# Substitutions in a helical minibinder against FabZ

The starting design was a 63-residue minibinder that laid two helices, joined by a short loop, against bacterial 3-hydroxyacyl-[acyl-carrier-protein] dehydratase FabZ, an enzyme of fatty acid synthesis. All structures and binding outcomes here were computed, and none was measured in an assay.

Target sequence: MLDIKEIMKILPHRFPFLLVDRVLEITPDKIRAVKNVSMNEPFFQGHFPGHPVMPGVLIVEALAQCAGIHTISTSGEDAPENMLTLFMGVDGVKFRKQVVPGDQLEMVVTIIRKKGKIVKAKGEAFVDGQLACEGELTAMMTVPE

Starting binder sequence: SEFADGYRAFHRELMEQIVEGIRIYYEKNGDDMELFKPYKEKKLEAAAKIAEAQLELFEELAQ

Co-folded model of the target and the binder:
């Protein structure tokens, strides 16, 4: 389990686009984490006045951040200390229900394969046990220099 | 439609803000600017796909 201070040591993202509040579980091939969706989040100002719905790009970005946490946390002692995971793309994205303030987004990212610098993973986001979003994520491991 | 175009622009702008935050991180750490440009392009392509997928849900719910 990782709290927000531990997550901030892993990911470079900060307010208002650090989108993972707590990591509940990390296994060799899976991460489970949560984001609380609040009416006070700045992206609700424009999406949509009087009808707040979490933008899909942020739902998928949250899933990508989970993949980044997993990749960095499981890279072992041989990984560079300054390694980054960059979200590069998505395929097969589908939304099944709207995500609104008051929801807790439960995110499950399952590693499909790692080859070279490229990580492919299945991302799923749930609200109240119901699938809200799914897609295949492509990320790249890199070292700033 | 005007709604759909505005929706696509909003998602693109959000993704641009995310990418800018990562760009700042790279600059602080002695970054690789050549990597940043193809990274940004890939992120914006993804944002367009995501916007279309969510618009499909909105159209289904409007029925």
């Amino acid at each position: 389990m990782l709290d927000i201070k531990e997550i901030m040591k892993i990911l470079p993202h900060r307010f208002p686009f650090l989108l993972v509040d707590r990591v509940l579980e990390i296994t060799p091939d899976k991460i489970r984490a949560v984001k609380n969706v609040s009416m006070n989040e700045p992206f609700f100002q424009g999406h949509f006045p009087g009808h707040p719905v979490m933008p899909g790009v942020l739902i998928v970005e949250a899933l990508a951040q989970c993949a980044g946490i997993h990749t960095i946390s499981t890279s072992g002692e041989d990984a560079p200390e300054n390694m980054l995971t960059l979200f590069m793309g998505v395929d097969g994205v589908k939304f099944r229900k709207q995500v609104v303030p008051g929801d807790q987004l439960e995110m499950v990212v399952t590693i499909i394969r790692k080859k070279g610098k490229i990580v492919k993973a299945k991302g799923e986001a749930f609200v109240d046990g119901q699938l809200a979003c799914e897609g295949e994520l492509t990320a790249m491991m890199t070292v700033p220099e | 439609s005007e709604f759909a175009d505005g929706y696509r622009a909003f998602h693109r702008e959000l993704m641009e803000q995310i990418v800018e935050g990562i760009r700042i991180y790279y600059e602080k750490n002695g970054d690789d600017m050549e990597l940043f440009k193809p990274y940004k392009e890939k992120k914006l392509e993804a944002a367009a796909k995501i916007a279309e997928a969510q618009l499909e849900l909105f159209e289904e719910l409007a029925q």

On helix 1, binder L14 nestled among target F17, P55, V57 and L58. On helix 2, binder I50 met a hydrophobic patch including target V57, V60, V90 and F95. Binder K43 and K49 formed salt bridges with target E61 and D91, respectively. Each variant was made from, and compared with, the best design so far, called the parent.

## Variant 1: Y26F

Y26F ranked about level with the parent and was not kept. Without its hydroxyl, this helix 1 ring still touched target L84 and P144 and also reached L86, suggesting that the hydroxyl contributed little.

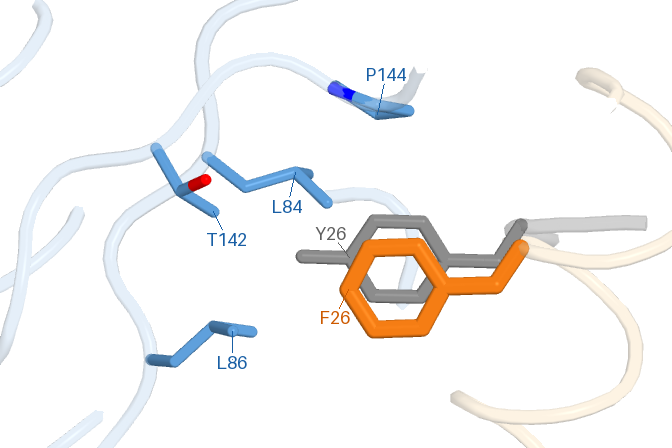
Y26F near target L84, L86 and P144, with the old side chain gray, the new one orange and target residues blue. Here and below, any dashes link polar atoms that lie close in one sampled model; only those that persist from model to model count as bonds in the text.

## Variant 2: I22M

I22M left predicted affinity essentially unchanged, so the parent stayed. On helix 1, the longer methionine retained contact with target H13 and added P12, without evident benefit.

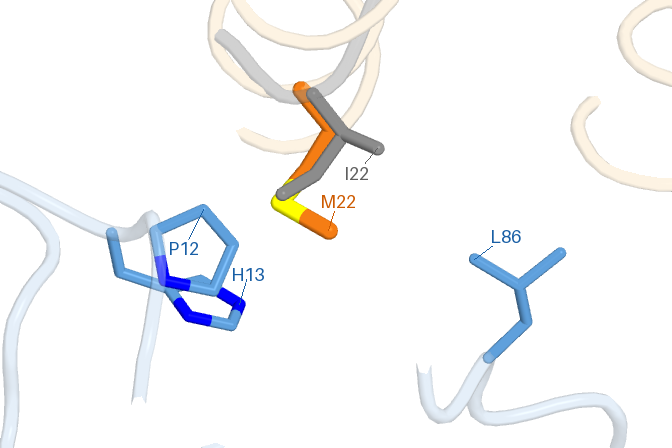
I22M beside target P12, H13 and L86.

## Variant 3: K42F

K42F ranked higher and became the parent. Both side chains rested against target M88 from helix 2. An aromatic ring may have suited that nonpolar methionine better than a charged lysine did.

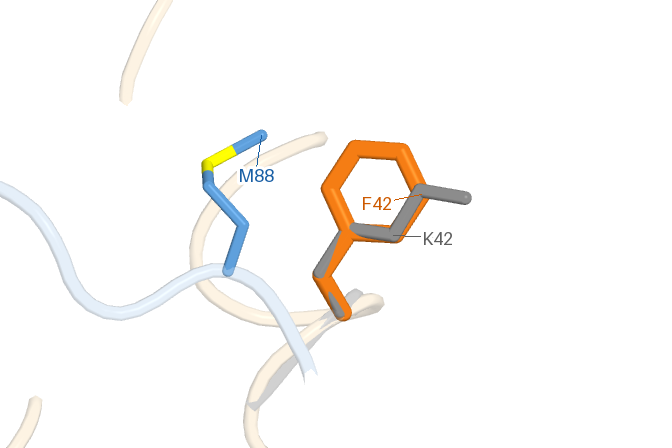
K42F beside target M88.

## Variant 4: I22Y/Q54E

Predicted affinity decreased with I22Y/Q54E, and both substitutions were dropped. Binder Y22 added a hydrogen bond to target H13. On helix 2, Q54 had hydrogen-bonded to the backbone of target M54 and G56, but E54 held only G56. Glutamate lacks the amide's donor group, a plausible cost, though neither substitution was tested alone.

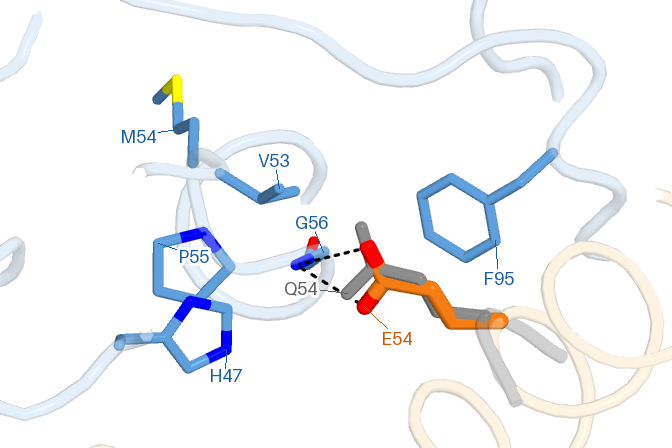
Q54E near target M54, G56 and F95.

## Variant 5: F3A

F3A made little difference to the ranking and was set aside. Alanine gave up the ring's contact with target F48, so this interaction at the start of helix 1 appeared dispensable.

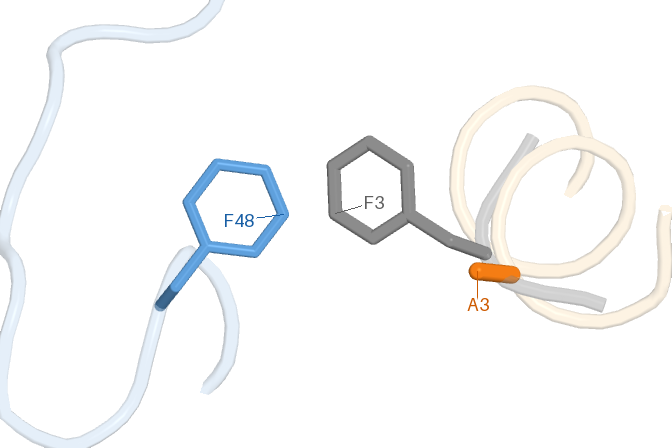
F3A near target F48.

## Variant 6: F10L

The F10L variant was expected to be a stronger binder and was carried forward. Leucine on helix 1 kept target H47 but left G46, while binder H11 gained a hydrogen bond to the backbone of target V57. Contacts also shifted around binder Y25 and Y26, so the smaller side chain may have let the helix settle differently.

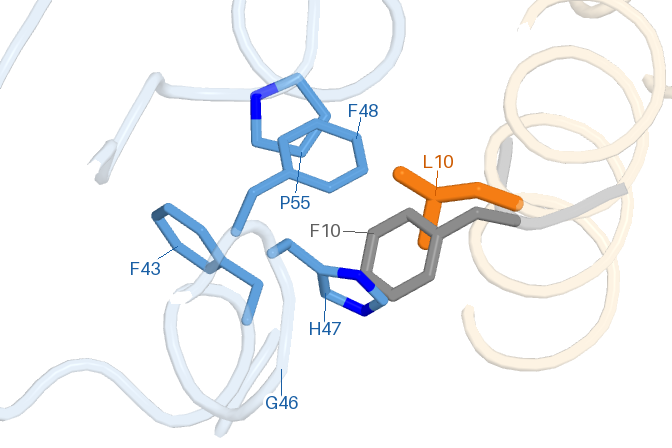
F10L near target G46, H47 and P55.

## Variant 7: I50M

I50M ranked far lower and was rejected. On helix 2, methionine retained target V57, V60 and F95 but lost G56 and V90. Branched isoleucine probably fitted this patch better than a flexible chain of similar size.

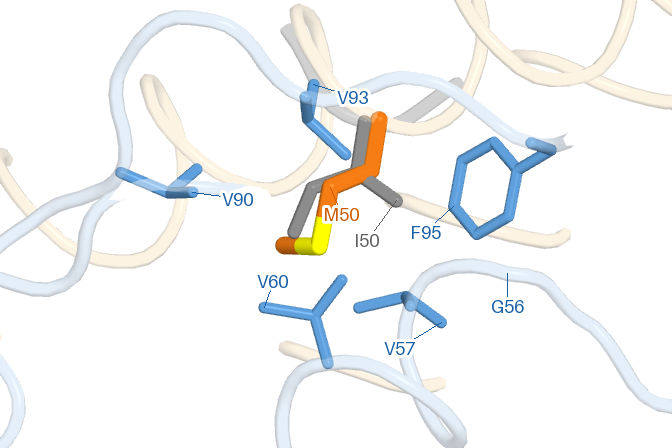
I50M among target G56, V57, V60, V90 and F95.

## Variant 8: F58V

With F58V, predicted affinity decreased sharply, and the parent stood. Late in helix 2, phenylalanine had lain against target V53 and Q98, whereas valine only grazed Q98. Although still hydrophobic, it was apparently too short to span the gap.

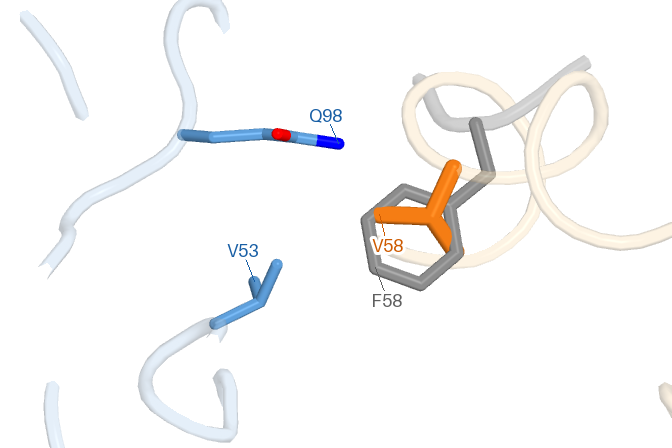
F58V beside target V53 and Q98.

## Variant 9: Q17I

Q17I was expected to give a much weaker binder and was discarded. Isoleucine lost glutamine's contact with target F17, and neighboring binder L14 on helix 1 lost that ring too. Glutamine's reach may have mattered more than added hydrophobicity.

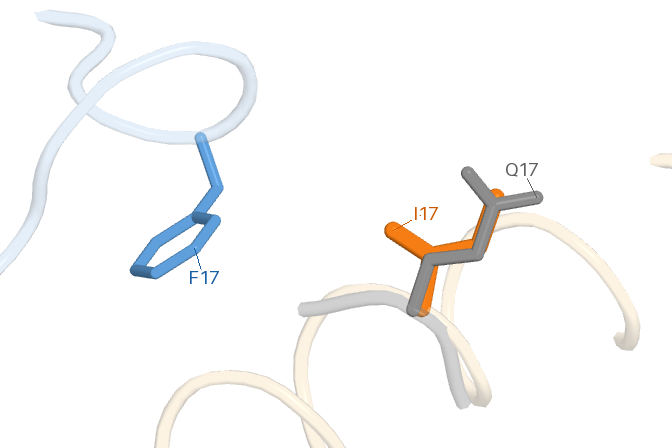
Q17I near target F17.

## Variant 10: H11E

The ranking hardly moved with H11E, which was not adopted. Glutamate preserved the hydrogen bonds from helix 1 to the backbone of target G56 and V57. That may explain why it was tolerated, even though it left target P55 and binder Q54 lost its bond to target M54.

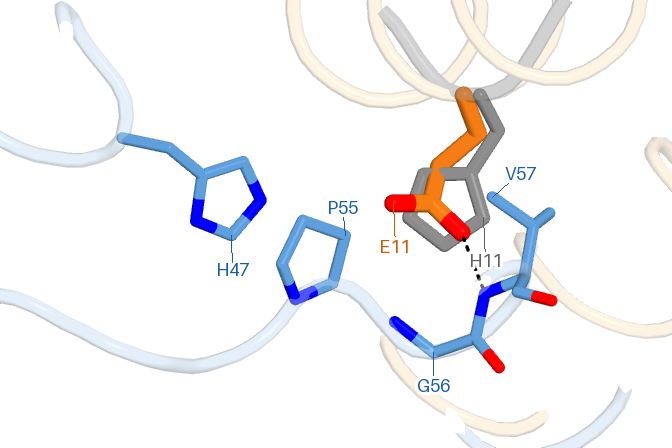
H11E beside target P55, G56 and V57.

## Variant 11: Y7Q

Y7Q increased predicted affinity and joined the parent. On helix 1, glutamine maintained tyrosine's contact with target F48 and added a hydrogen bond to H47, while binder L10 and Q54 both reached target P55. The slimmer amide plausibly offered a polar partner and a closer fit.

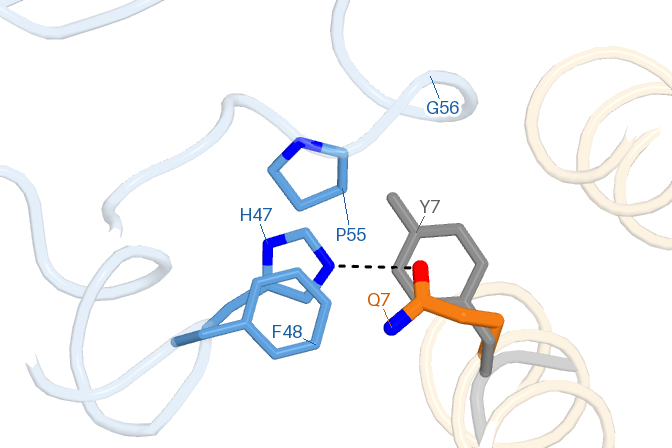
Y7Q near target H47, F48 and P55.

## Variant 12: D31F

D31F ranked about the same as the parent and was not retained. The loop aspartate had only brushed target E145, whereas phenylalanine lay against L84, V143 and P144. The contacts did not explain why this added packing brought no gain.

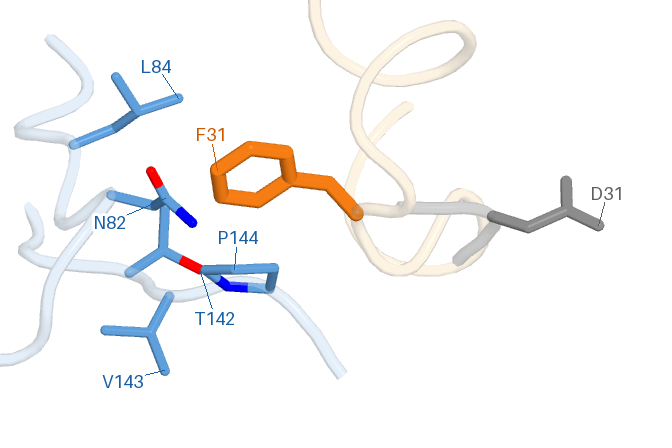
D31F near target L84, V143 and P144, with the old binder laid onto the new pose.

## Variant 13: Y26M

Y26M ranked higher and gave the next parent. Methionine kept target L84 and exchanged P12 for L86, while binder Y25 gained target L84. Phenylalanine had also reached L86 without benefit, so methionine's flexibility, or the changed parent, may have made the difference.

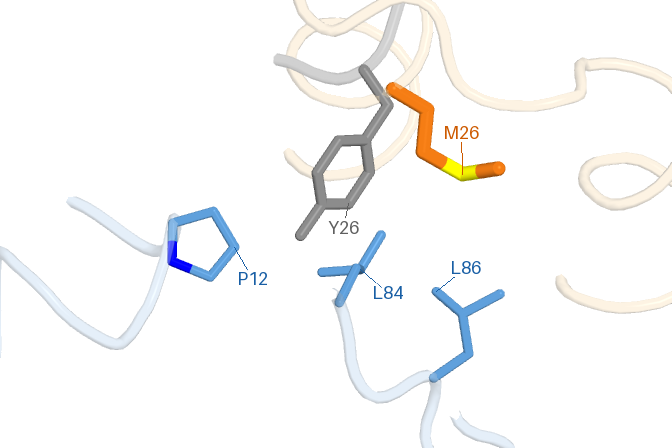
Y26M among target P12, L84 and L86.

## Variant 14: M15I

Predicted affinity held steady with M15I, and methionine stayed. Either hydrophobic side chain on helix 1 covered target V57. Binder H11 lost its hydrogen bond to that residue's backbone at no apparent cost.

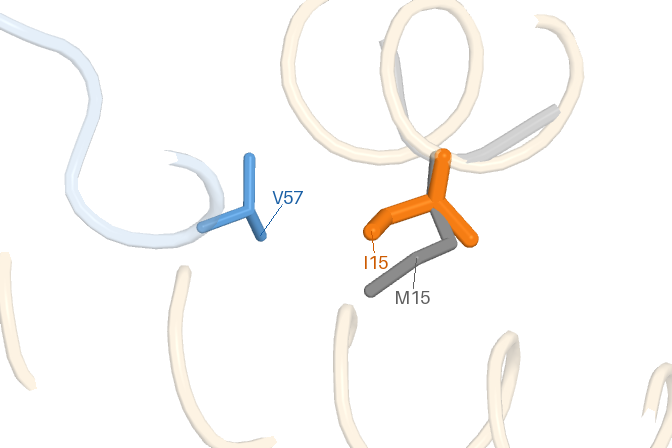
M15I beside target V57.

## Variant 15: N29F

The N29F variant ranked far lower and was dropped. At the end of helix 1, asparagine had skimmed target N82 and P144. Phenylalanine pressed against P144, but binder M26 lost target L84 and binder H11 lost its bond to target V57. The ring may have displaced the helix, since the same bond had been lost harmlessly with M15I.

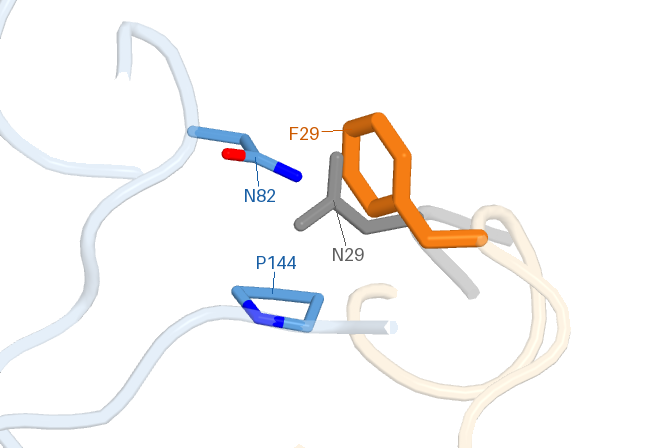
N29F near target N82 and P144.

## Variant 16: F42K/K43S

Together, F42K/K43S increased predicted affinity, and both were kept. Restored binder K42 still touched target M88. Serine gave up the salt bridge to target E61 and hydrogen-bonded to the backbone of F87, a residue that binder M15, Y39 and A46 now also contacted. Helix 2 may have seated more closely, but neither substitution was isolated on this parent.

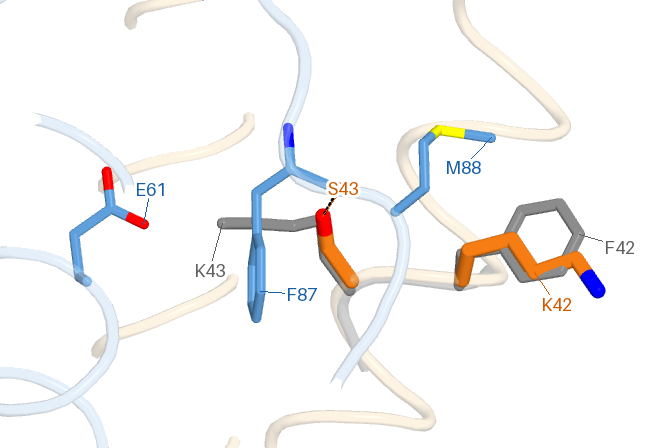
F42K/K43S near target E61, F87 and M88.

## Variant 17: H11I

H11I was expected to bind about as well as the parent, which remained in place. Isoleucine touched target P55 and V57 but could not make histidine's hydrogen bonds to the target backbone, and binder S43 lost its bond to target F87. Nonpolar contact may have compensated.

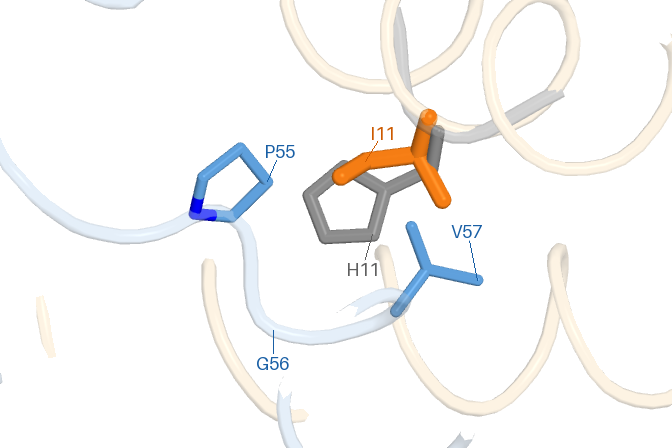
H11I beside target P55, G56 and V57.

## Variant 18: D31F

On this parent, D31F ranked higher and was kept. Phenylalanine turned aspartate's glancing contacts with target L84, T142, V143 and P144 into fuller packing and added N82. Binder I22 also reached target L84, and binder D32 met target E145. The substitutions adopted since variant 12 may have positioned the loop to use the ring better.

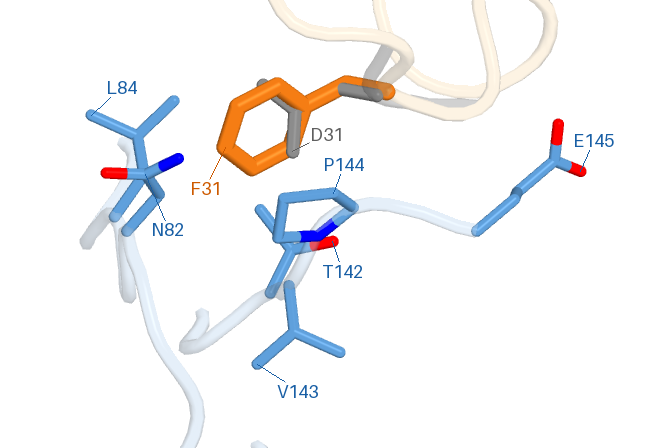
D31F among target N82, L84, T142, V143 and P144.

## The combined design: Y7Q/F10L/Y26M/D31F/K43S

Variant 18 was the best overall. It ranked far higher than the starting design, and its interface was predicted with confidence.

Final binder sequence: SEFADGQRALHRELMEQIVEGIRIYMEKNGFDMELFKPYKEKSLEAAAKIAEAQLELFEELAQ

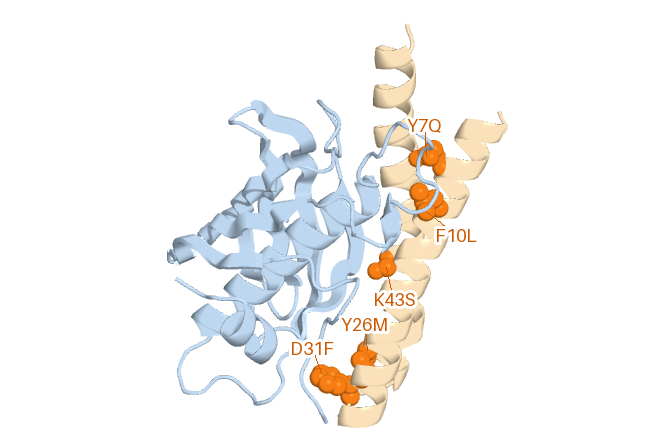
The final complex, with the target pale blue, the binder pale orange and side chains that differ from the start as orange spheres.

## What the predictions favored against FabZ

The interface appeared to depend on side-chain shape at three binder positions: branched I50 in the patch around target V90, large aromatic F58 against target V53 and Q98, and long Q17 reaching target F17. The predictions also favored binder Q7 as a hydrogen-bonding partner for target H47, with the smaller hydrophobe L10 beside it, and flexible binder M26 against target L84 and L86. Small, polar binder S43 near target F87 was favored in combination with K42. An aromatic residue at binder position 31, by target P144, helped only on the later parent.

Binder positions 3, 11 and 15 tolerated the replacements tried, as did position 22 with methionine. The predictions argued against I50M, F58V, Q17I, a bulky ring at position 29 and the I22Y/Q54E pair. Overall, they favored side chains whose length and shape matched the local surface, and added hydrophobicity or contact alone was an unreliable guide.